User: What is the target, and where does the binder sit?

Model: It is an HNH endonuclease from Actinomycetes, possibly a single domain. A 70-residue minibinder covers an arginine-rich site with a tryptophan and small nonpolar residues. All structures and effects here are predicted, not measured, and may not reflect real binding.

User: Here is the target: MSAAPITPAAARRLRCALSEADVVERYRAKTARVDGHSCLFWIGAVSGRGHGRLWVGTDEDGRNVAVIAHRFGYGLAHGWDALAGAPVVTHACDNPLCQEPGHWRAGTHTDNRLEWAWRRHQLAGPLRDLRGARGRALAVRDAVRDGRPLDDVLTAGTSEGDRDQLPLWC

And the starting binder: MSGKLISNPAIADDLHDAFEDLKDKYGVLGIVVVTFTPEGIVVNAFATEEGDEYIRALKKKTEKKVRELS

Co-folded model of the target and the binder:
């Protein structure tokens, strides 16, 4: 089961947050460039699925609203209407922490399922990492925060079997 | 000067990130934090869905107590 749907109150809070300078500044402050990589890395809080999370305030009911960081970023780049019309935003770079707009794909739930199935068969990808999606994401985030090299961190969870196995298709 | 209840989004943001780390590391279901600042008192609460009801009730009681002090 995926995460629960965003409530109308939380959606209204998110819509407002996209135009609030303090929220946008906090979002951007939680991103970092790494030499030799084209991604814009998230260095804030990380969800159980390995995505960035950003607190964007409280809704009308006083409940905290935290959102997937790259969905907030997508709304900044393309506007609320585009975000509301894109139920799924994925990463073409296969880096779930990436906040680089050119690395995102907007799609349907069907498109996401087909891409997800394909990515499950990719060797050394985040979905096949022995640390799990969150464990890999945390290791990458922490290395970026500390200024440590990423190459060893990106491959540390790759099993010997995955490294030796040829793809069955694509 | 005063123990007045105030809000501070920067404090809330940092506390949210800390809560996510505590949740991941220890399975924490919720926190309520009272922060004393020169401008006043900030009360923040963050919770998982499982902890939400208890933590929201505790936050309300805490805010009431803070208002009684101001």
């Amino acid at each position: 089961m995926s995460a629960a749907p965003i409530t109308p109150a939380a959606a209204r809070r998110l819509r407002c947050a996209l135009s609030e300078a303090d929220v946008v500044e906090r979002y951007r402050a939680k991103t970092a460039r790494v030499d030799g990589h084209s991604c814009l890395f998230w260095i804030g809080a990380v969800s159980g699925r390995g995505h960035g999370r950003l607190w964007v305030g409280t809704d009308e009911d006083g409940r905290n609203v935290a959102v997937i960081a790259h969905r907030f970023g997508y709304g900044l780049a393309h506007g609320w209407d585009a975000l509301a019309g894109a139920p799924v935003v994925t990463h073409a770079c296969d880096n779930p922490l990436c906040q680089e707009p050119g690395h995102w794909r907007a799609g349907t739930h069907t498109d996401n399922r087909l891409e997800w199935a394909w990515r499950r068969h990719q060797l050394a990808g985040p979905l096949r990492d022995l640390r799990g999606a969150r464990g890999r994401a945390l290791a990458v985030r922490d290395a970026v925060r500390d200024g440590r090299p990423l190459d060893d961190v990106l491959t540390a969870g790759t099993s010997e079997g995955d490294r030796d196995q040829l793809p069955l298709w694509c | 000067m005063s123990g007045k209840l105030i809000s501070n989004p920067a404090i809330a943001d940092d506390l949210h990130d800390a809560f996510e780390d505590l949740k991941d590391k220890y399975g924490v279901l919720g926190i309520v934090v009272v922060t004393f600042t020169p401008e006043g008192i900030v009360v923040n609460a963050f919770a998982t869905e499982e902890g939400d009801e208890y933590i929201r009730a505790l936050k309300k009681k805490t805010e009431k107590k803070v208002r009684e002090l101001s």

Does D13S+H16Y push affinity up or down?

Model: Binder Asp13 forms salt bridges with target Arg26 and Lys30 and touches Trp55; binder His16 rests on target Trp55 and Ala66. Predicted affinity goes up, making this the parent sequence, the base for further substitutions. Ser13 hydrogen-bonds to Lys30, while Tyr16 keeps histidine's contacts and adds packing and a hydrogen bond with target Arg53. The larger ring may fit better, though this round cannot separate the substitutions.

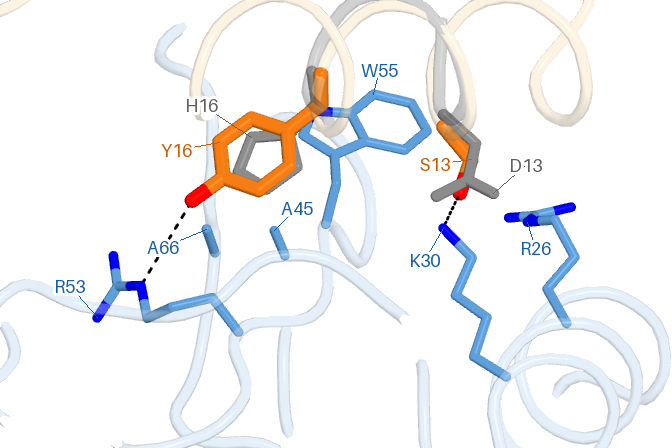
D13S+H16Y, with old side chains gray, new ones orange, and target residues including Lys30, Arg53 and Trp55 blue. Each close-up shows one of several predicted models, with close polar atoms joined by dashes; the discussion ignores those that don't recur across predictions.

User: Estimate whether S13D+R56K improves, impairs or maintains binding.

Model: Binder Ser13 hydrogen-bonds to target Lys30, and binder Arg56 lies against target Arg63. The pair likely impairs binding. Asp13 regains its salt bridges, but Tyr16 loses its hydrogen bond, and Lys56 stays near Arg63 without packing, perhaps leaving repulsion uncompensated.

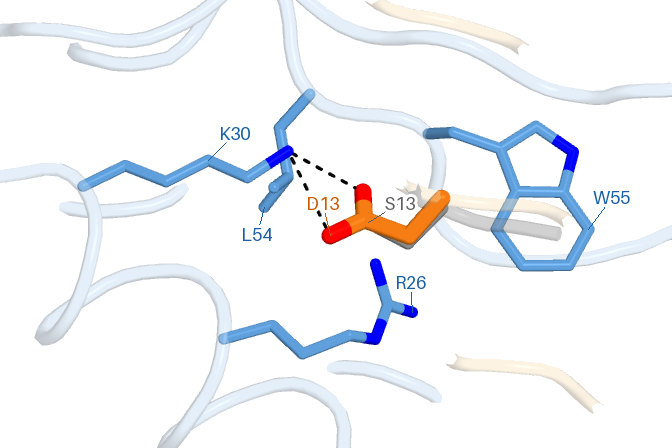
S13D with target Arg26, Lys30 and Trp55.

User: Does Y16D damage the interface?

Model: Binder Tyr16 contacts target Arg53, Trp55 and Ala66. Yes, binding likely suffers. Asp16 forms a salt bridge with Arg53 but loses Ala66, and binder Phe46 leaves Trp55. Charge pairing apparently cannot replace the ring.

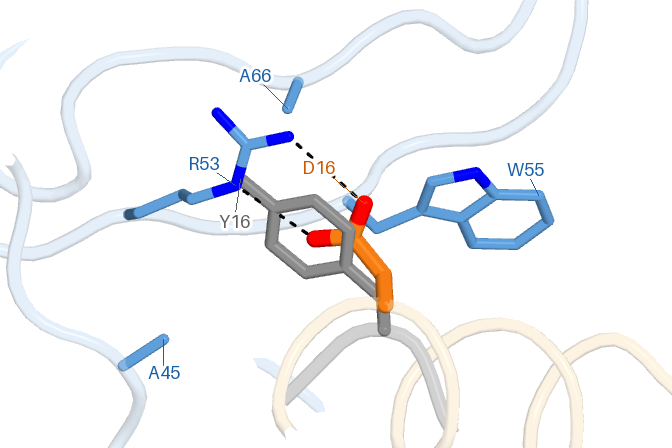
Y16D with target Arg53, Trp55 and Ala66.

User: How would Y16W change the interaction?

Model: Binder Tyr16 offers that same packing plus its hydrogen bond to target Arg53. The model suggests weakening. Trp16 keeps the packing and reaches target Ala45, without the hydrogen bond. Its double ring may be too bulky here.

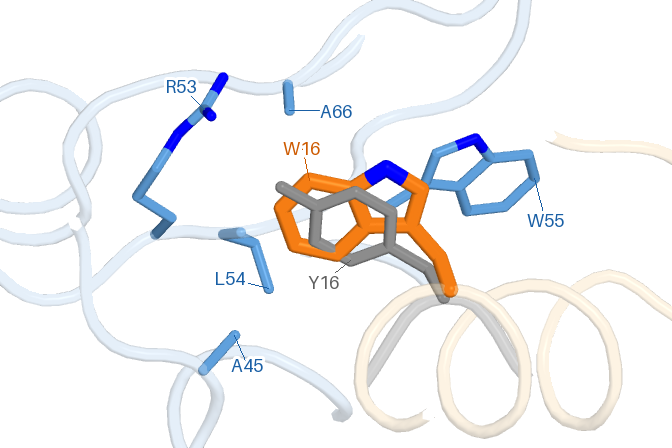
Y16W with target Ala45, Arg53 and Trp55.

User: What would you expect from D17L+D24H?

Model: Binder Asp17 pairs with target Lys30 and touches target Ala45; binder Asp24 pairs with target Arg134. I expect much weaker binding. The binder cannot be placed reliably, so new contacts are unknown. Removing two salt bridges is a plausible cause.

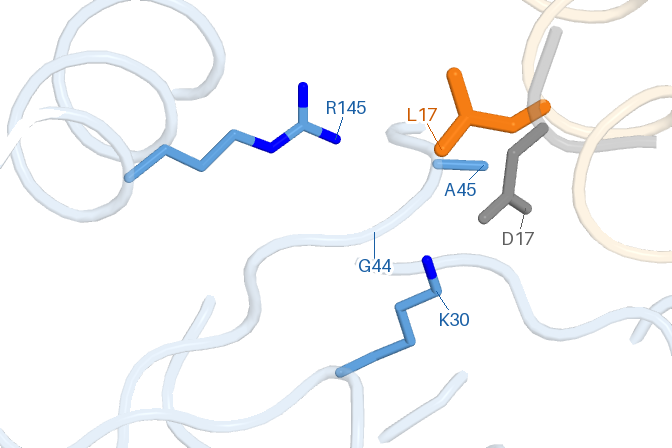
D17L with target Lys30, Gly44 and Ala45.

User: Does D17Y+E20W move affinity up or down?

Model: Binder Asp17 and Glu20 both touch target Ala45, and Asp17 pairs with target Lys30. Far down, by prediction. Tyr17 packs against target Lys30, Gly44 and Ala45, while Trp20 covers target Ala45 through Ser47 and Arg53. That packing probably cannot repay the lost polar contacts, including salt bridges from binder Asp17 and Asp21.

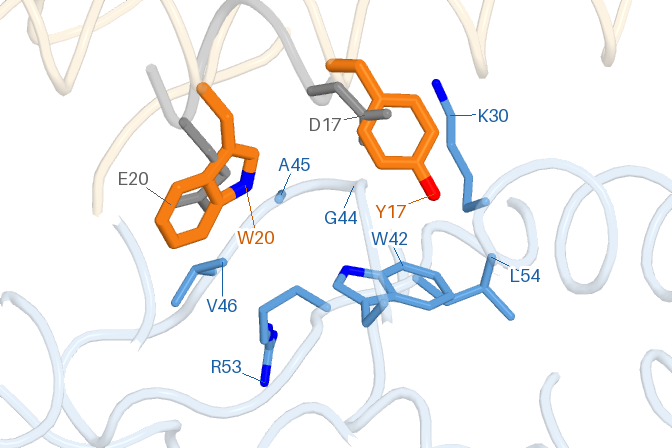
D17Y+E20W with target Lys30, Ala45 and Arg53.

User: Would E20M improve, impair or maintain binding?

Model: Binder Glu20 rests on target Ala45, with no salt bridge in this parent sequence. Binding likely improves, and E20M is carried forward. Met20 touches the same alanine, whose methyl group probably prefers a nonpolar neighbour, even though binder Tyr16 loses its hydrogen bond.

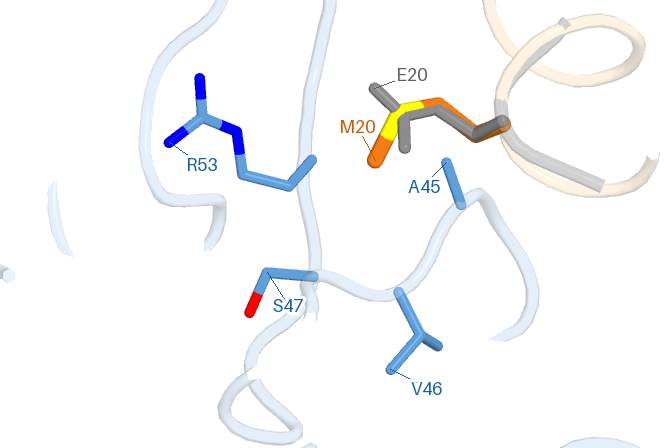
E20M with target Ala45, Val46 and Arg53.

User: Does D17I+D24S harm the interface?

Model: These binder aspartates pair with target Lys30 and Arg134. Yes, predicted binding suffers greatly. Ile17 merely packs against Lys30, Ser24 hydrogen-bonds to Arg134, and binder Ser13 loses its hydrogen bond. Depriving Lys30 of both polar partners may be costly, though neither substitution is isolated.

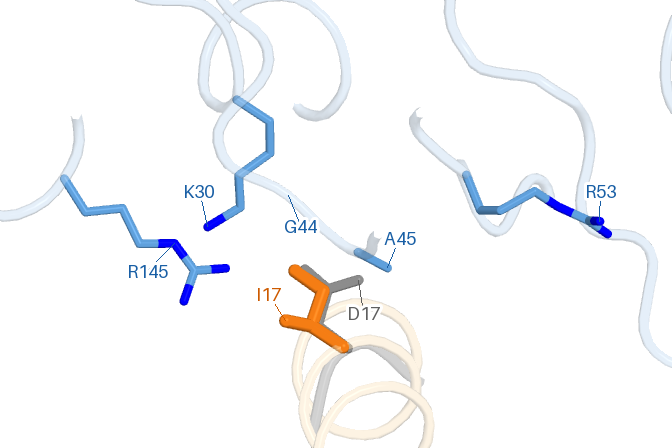
D17I with target Lys30, Gly44 and Ala45.

User: How would Y16Q+F46H affect the interaction?

Model: Binder Tyr16 touches target Arg53, Trp55 and Ala66; binder Phe46 touches target Trp55 and Asn64. It is predicted to weaken sharply. No dependable bound arrangement emerges, perhaps because Trp55 loses both aromatic neighbours.

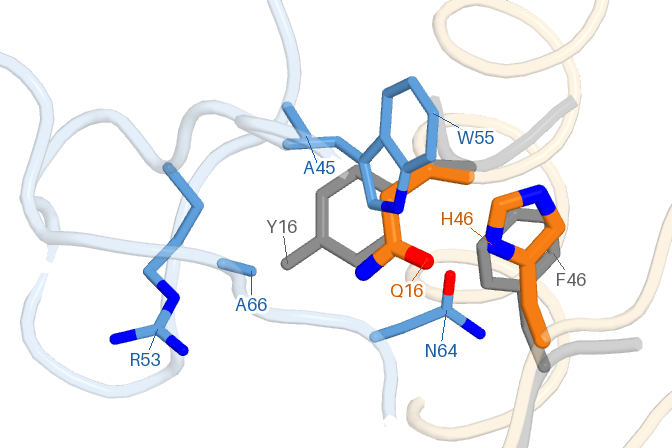
Y16Q+F46H with target Trp55, Asn64 and Ala66.

User: What should M20Q do to binding strength, if anything?

Model: Binder Met20 sits against target Ala45. The expected result is weaker binding. Gln20 keeps that contact, while binder Tyr16 trades packing against target Arg53 for a hydrogen bond. A polar amide probably suits the alanine less well.

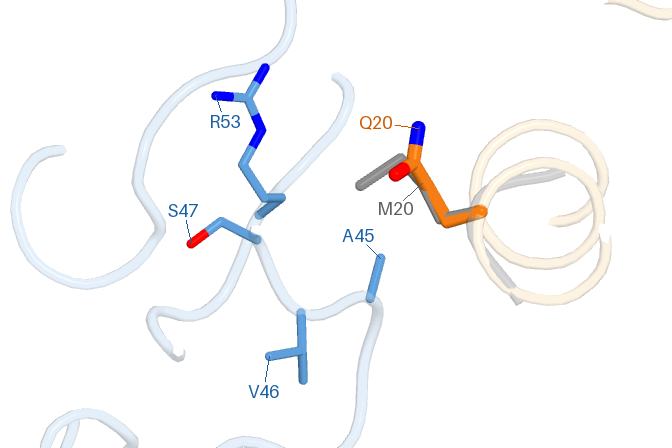
M20Q with target Ala45 and Arg53.

User: Does P9R send affinity up or down?

Model: Binder Pro9 only grazes target Arg26 and Trp55. Neither direction, the model suggests, so proline stays. Arg9 touches Trp55 and forms salt bridges with target Glu20 and Asp22, but approaches target Arg13 and Arg26. Attraction and repulsion may cancel.

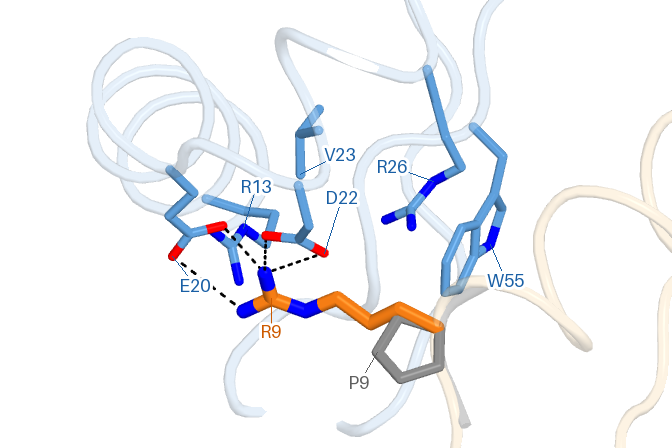
P9R with target Arg13, Glu20, Asp22 and Arg26.

User: Estimate whether A12I+D17E improves, impairs or maintains binding.

Model: Binder Ala12 touches target Trp55, and binder Asp17 pairs with target Lys30. This likely impairs binding. Ile12 still meets Trp55. Glu17 hydrogen-bonds to the target's Ala45 backbone, but Lys30 loses its salt bridge and its bond to binder Ser13. The longer acid may misplace its charge, although isoleucine could also contribute.

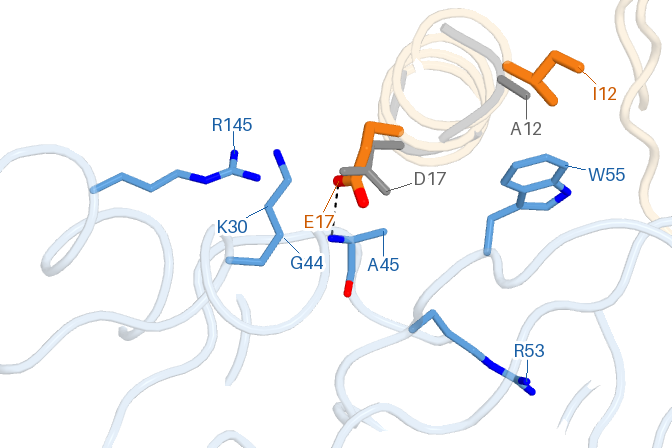
A12I+D17E with target Lys30, Ala45 and Trp55.

User: Is Y16F damaging to the interface?

Model: Binder Tyr16 lies against target Arg53, Trp55 and Ala66. No, binding likely holds, and the parent sequence keeps tyrosine. Phe16 makes the same contacts, suggesting that the ring matters more than the hydroxyl.

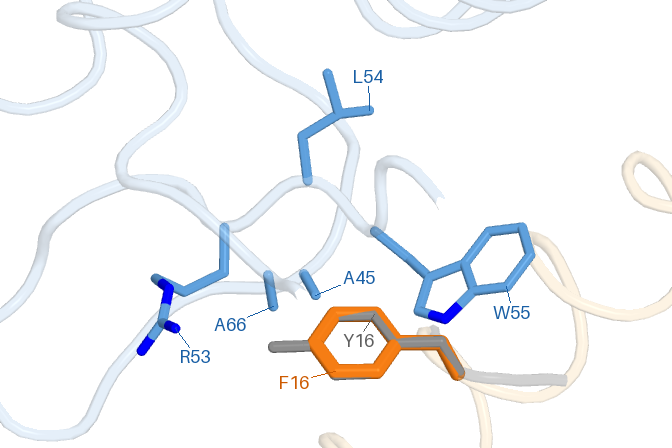
Y16F with target Arg53, Trp55 and Ala66.

User: How would D24N+G51R change the interaction?

Model: Binder Asp24 pairs with target Arg134, while binder Gly51, in a loop, has no lasting target contact. The modelled interaction strengthens, and both substitutions join the parent sequence. Asn24 hydrogen-bonds to the target's Val46 backbone and touches target Leu138, possibly a better fit than the salt bridge. Arg51 finds no steady partner, but an indirect contribution remains possible.

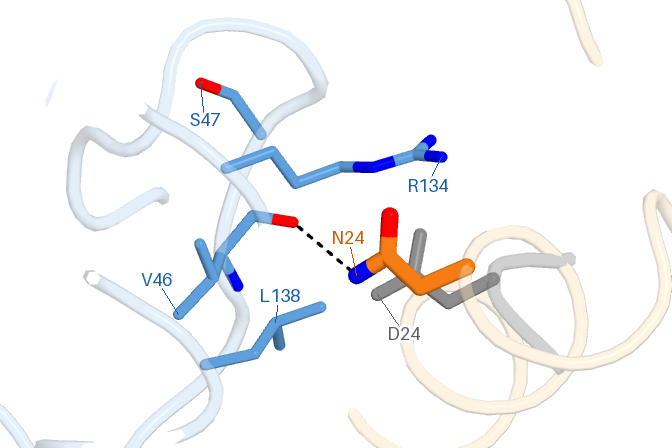
D24N with target Val46, Arg134 and Leu138.

User: What do you expect D14Q+Y16D to do?

Model: Binder Asp14 has no stable target contact, whereas binder Tyr16 now touches target Ala45, Arg53, Trp55 and Ala66. I expect weaker binding. Gln14 remains unengaged, and Asp16 pairs with Arg53 and touches Trp55 but loses both alanines. As with Y16D alone, the missing ring is the likely cause.

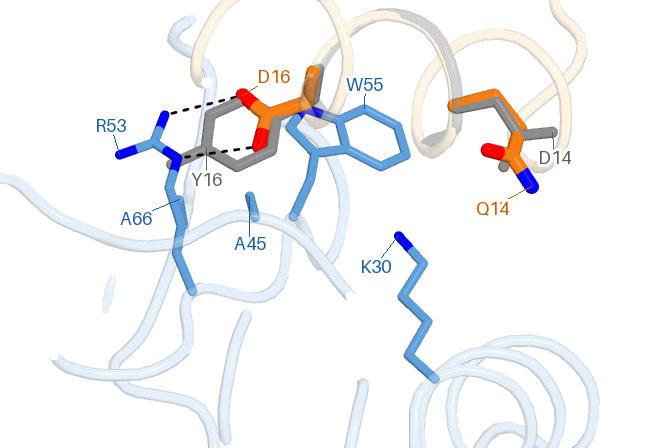
D14Q+Y16D with target Lys30, Arg53 and Trp55.

User: Does M20L push affinity up or down?

Model: Binder Met20 contacts target Ala45. Predicted affinity goes down. Leu20 additionally reaches target Val46 and Arg53, but binder Tyr16, Asp21 and Asn24 lose contacts with target Ala45, Arg145 and Leu138, respectively. The branched side chain may displace its neighbours.

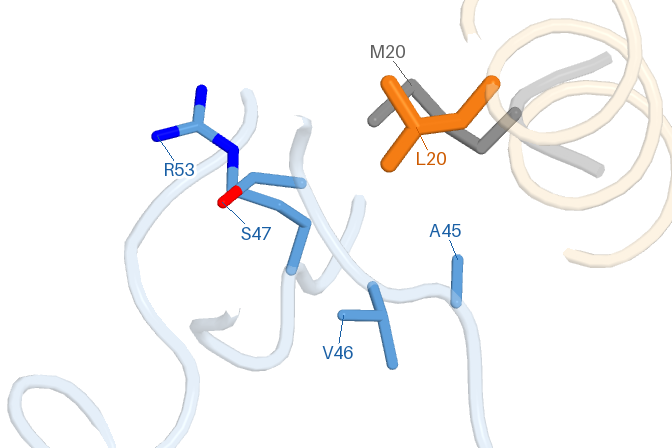
M20L with target Ala45, Val46 and Arg53.

User: Which design is best overall?

Model: The one carrying D13S+H16Y+E20M+D24N+G51R, predicted to be far better than the start, with a confidently modelled interface: MSGKLISNPAIASDLYDAFMDLKNKYGVLGIVVVTFTPEGIVVNAFATEERDEYIRALKKKTEKKVRELS

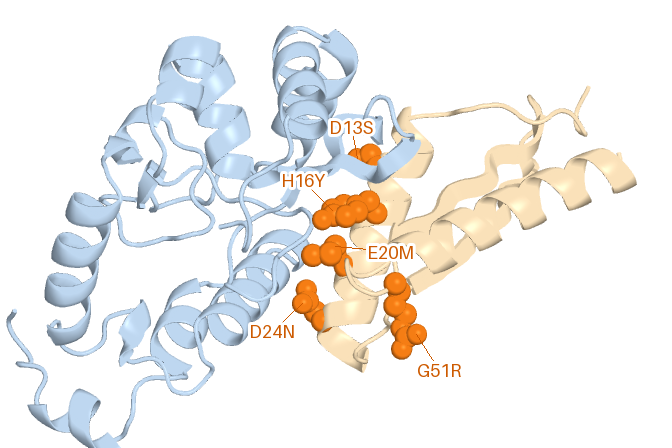
The whole final complex, with the target pale blue, the binder pale orange, and side chains that differ from the start as orange spheres.

User: What does this target want from a binder?

Model: The predictions favor a first helix that combines aromatic packing with well-placed polar groups. Binder position 16 does best with tyrosine or phenylalanine against target Trp55, which binder Ala12 and Phe46 also touch. Position 20 prefers flexible, nonpolar methionine against target Ala45. Binder Ser13 and Asp17 hold target Lys30; every design replacing Asp17 fares worse, though each carries a second substitution. Binder Asn24, favored together with Arg51, engages the target's Val46 backbone.

Other modelled contacts are not probed by substitution: binder Asp21 pairs with target Arg141 and Arg145, binder Asp52 and Glu53 pair with target Arg63, and binder Ala45 makes a backbone hydrogen bond with target Asn64.

The predictions argue against aspartate or tryptophan at binder position 16, glutamine or leucine at 20, and removing the rings at 16 and 46 together. Even on this positively charged surface, they do not favor adding a salt bridge at the expense of well-fitted aromatic packing.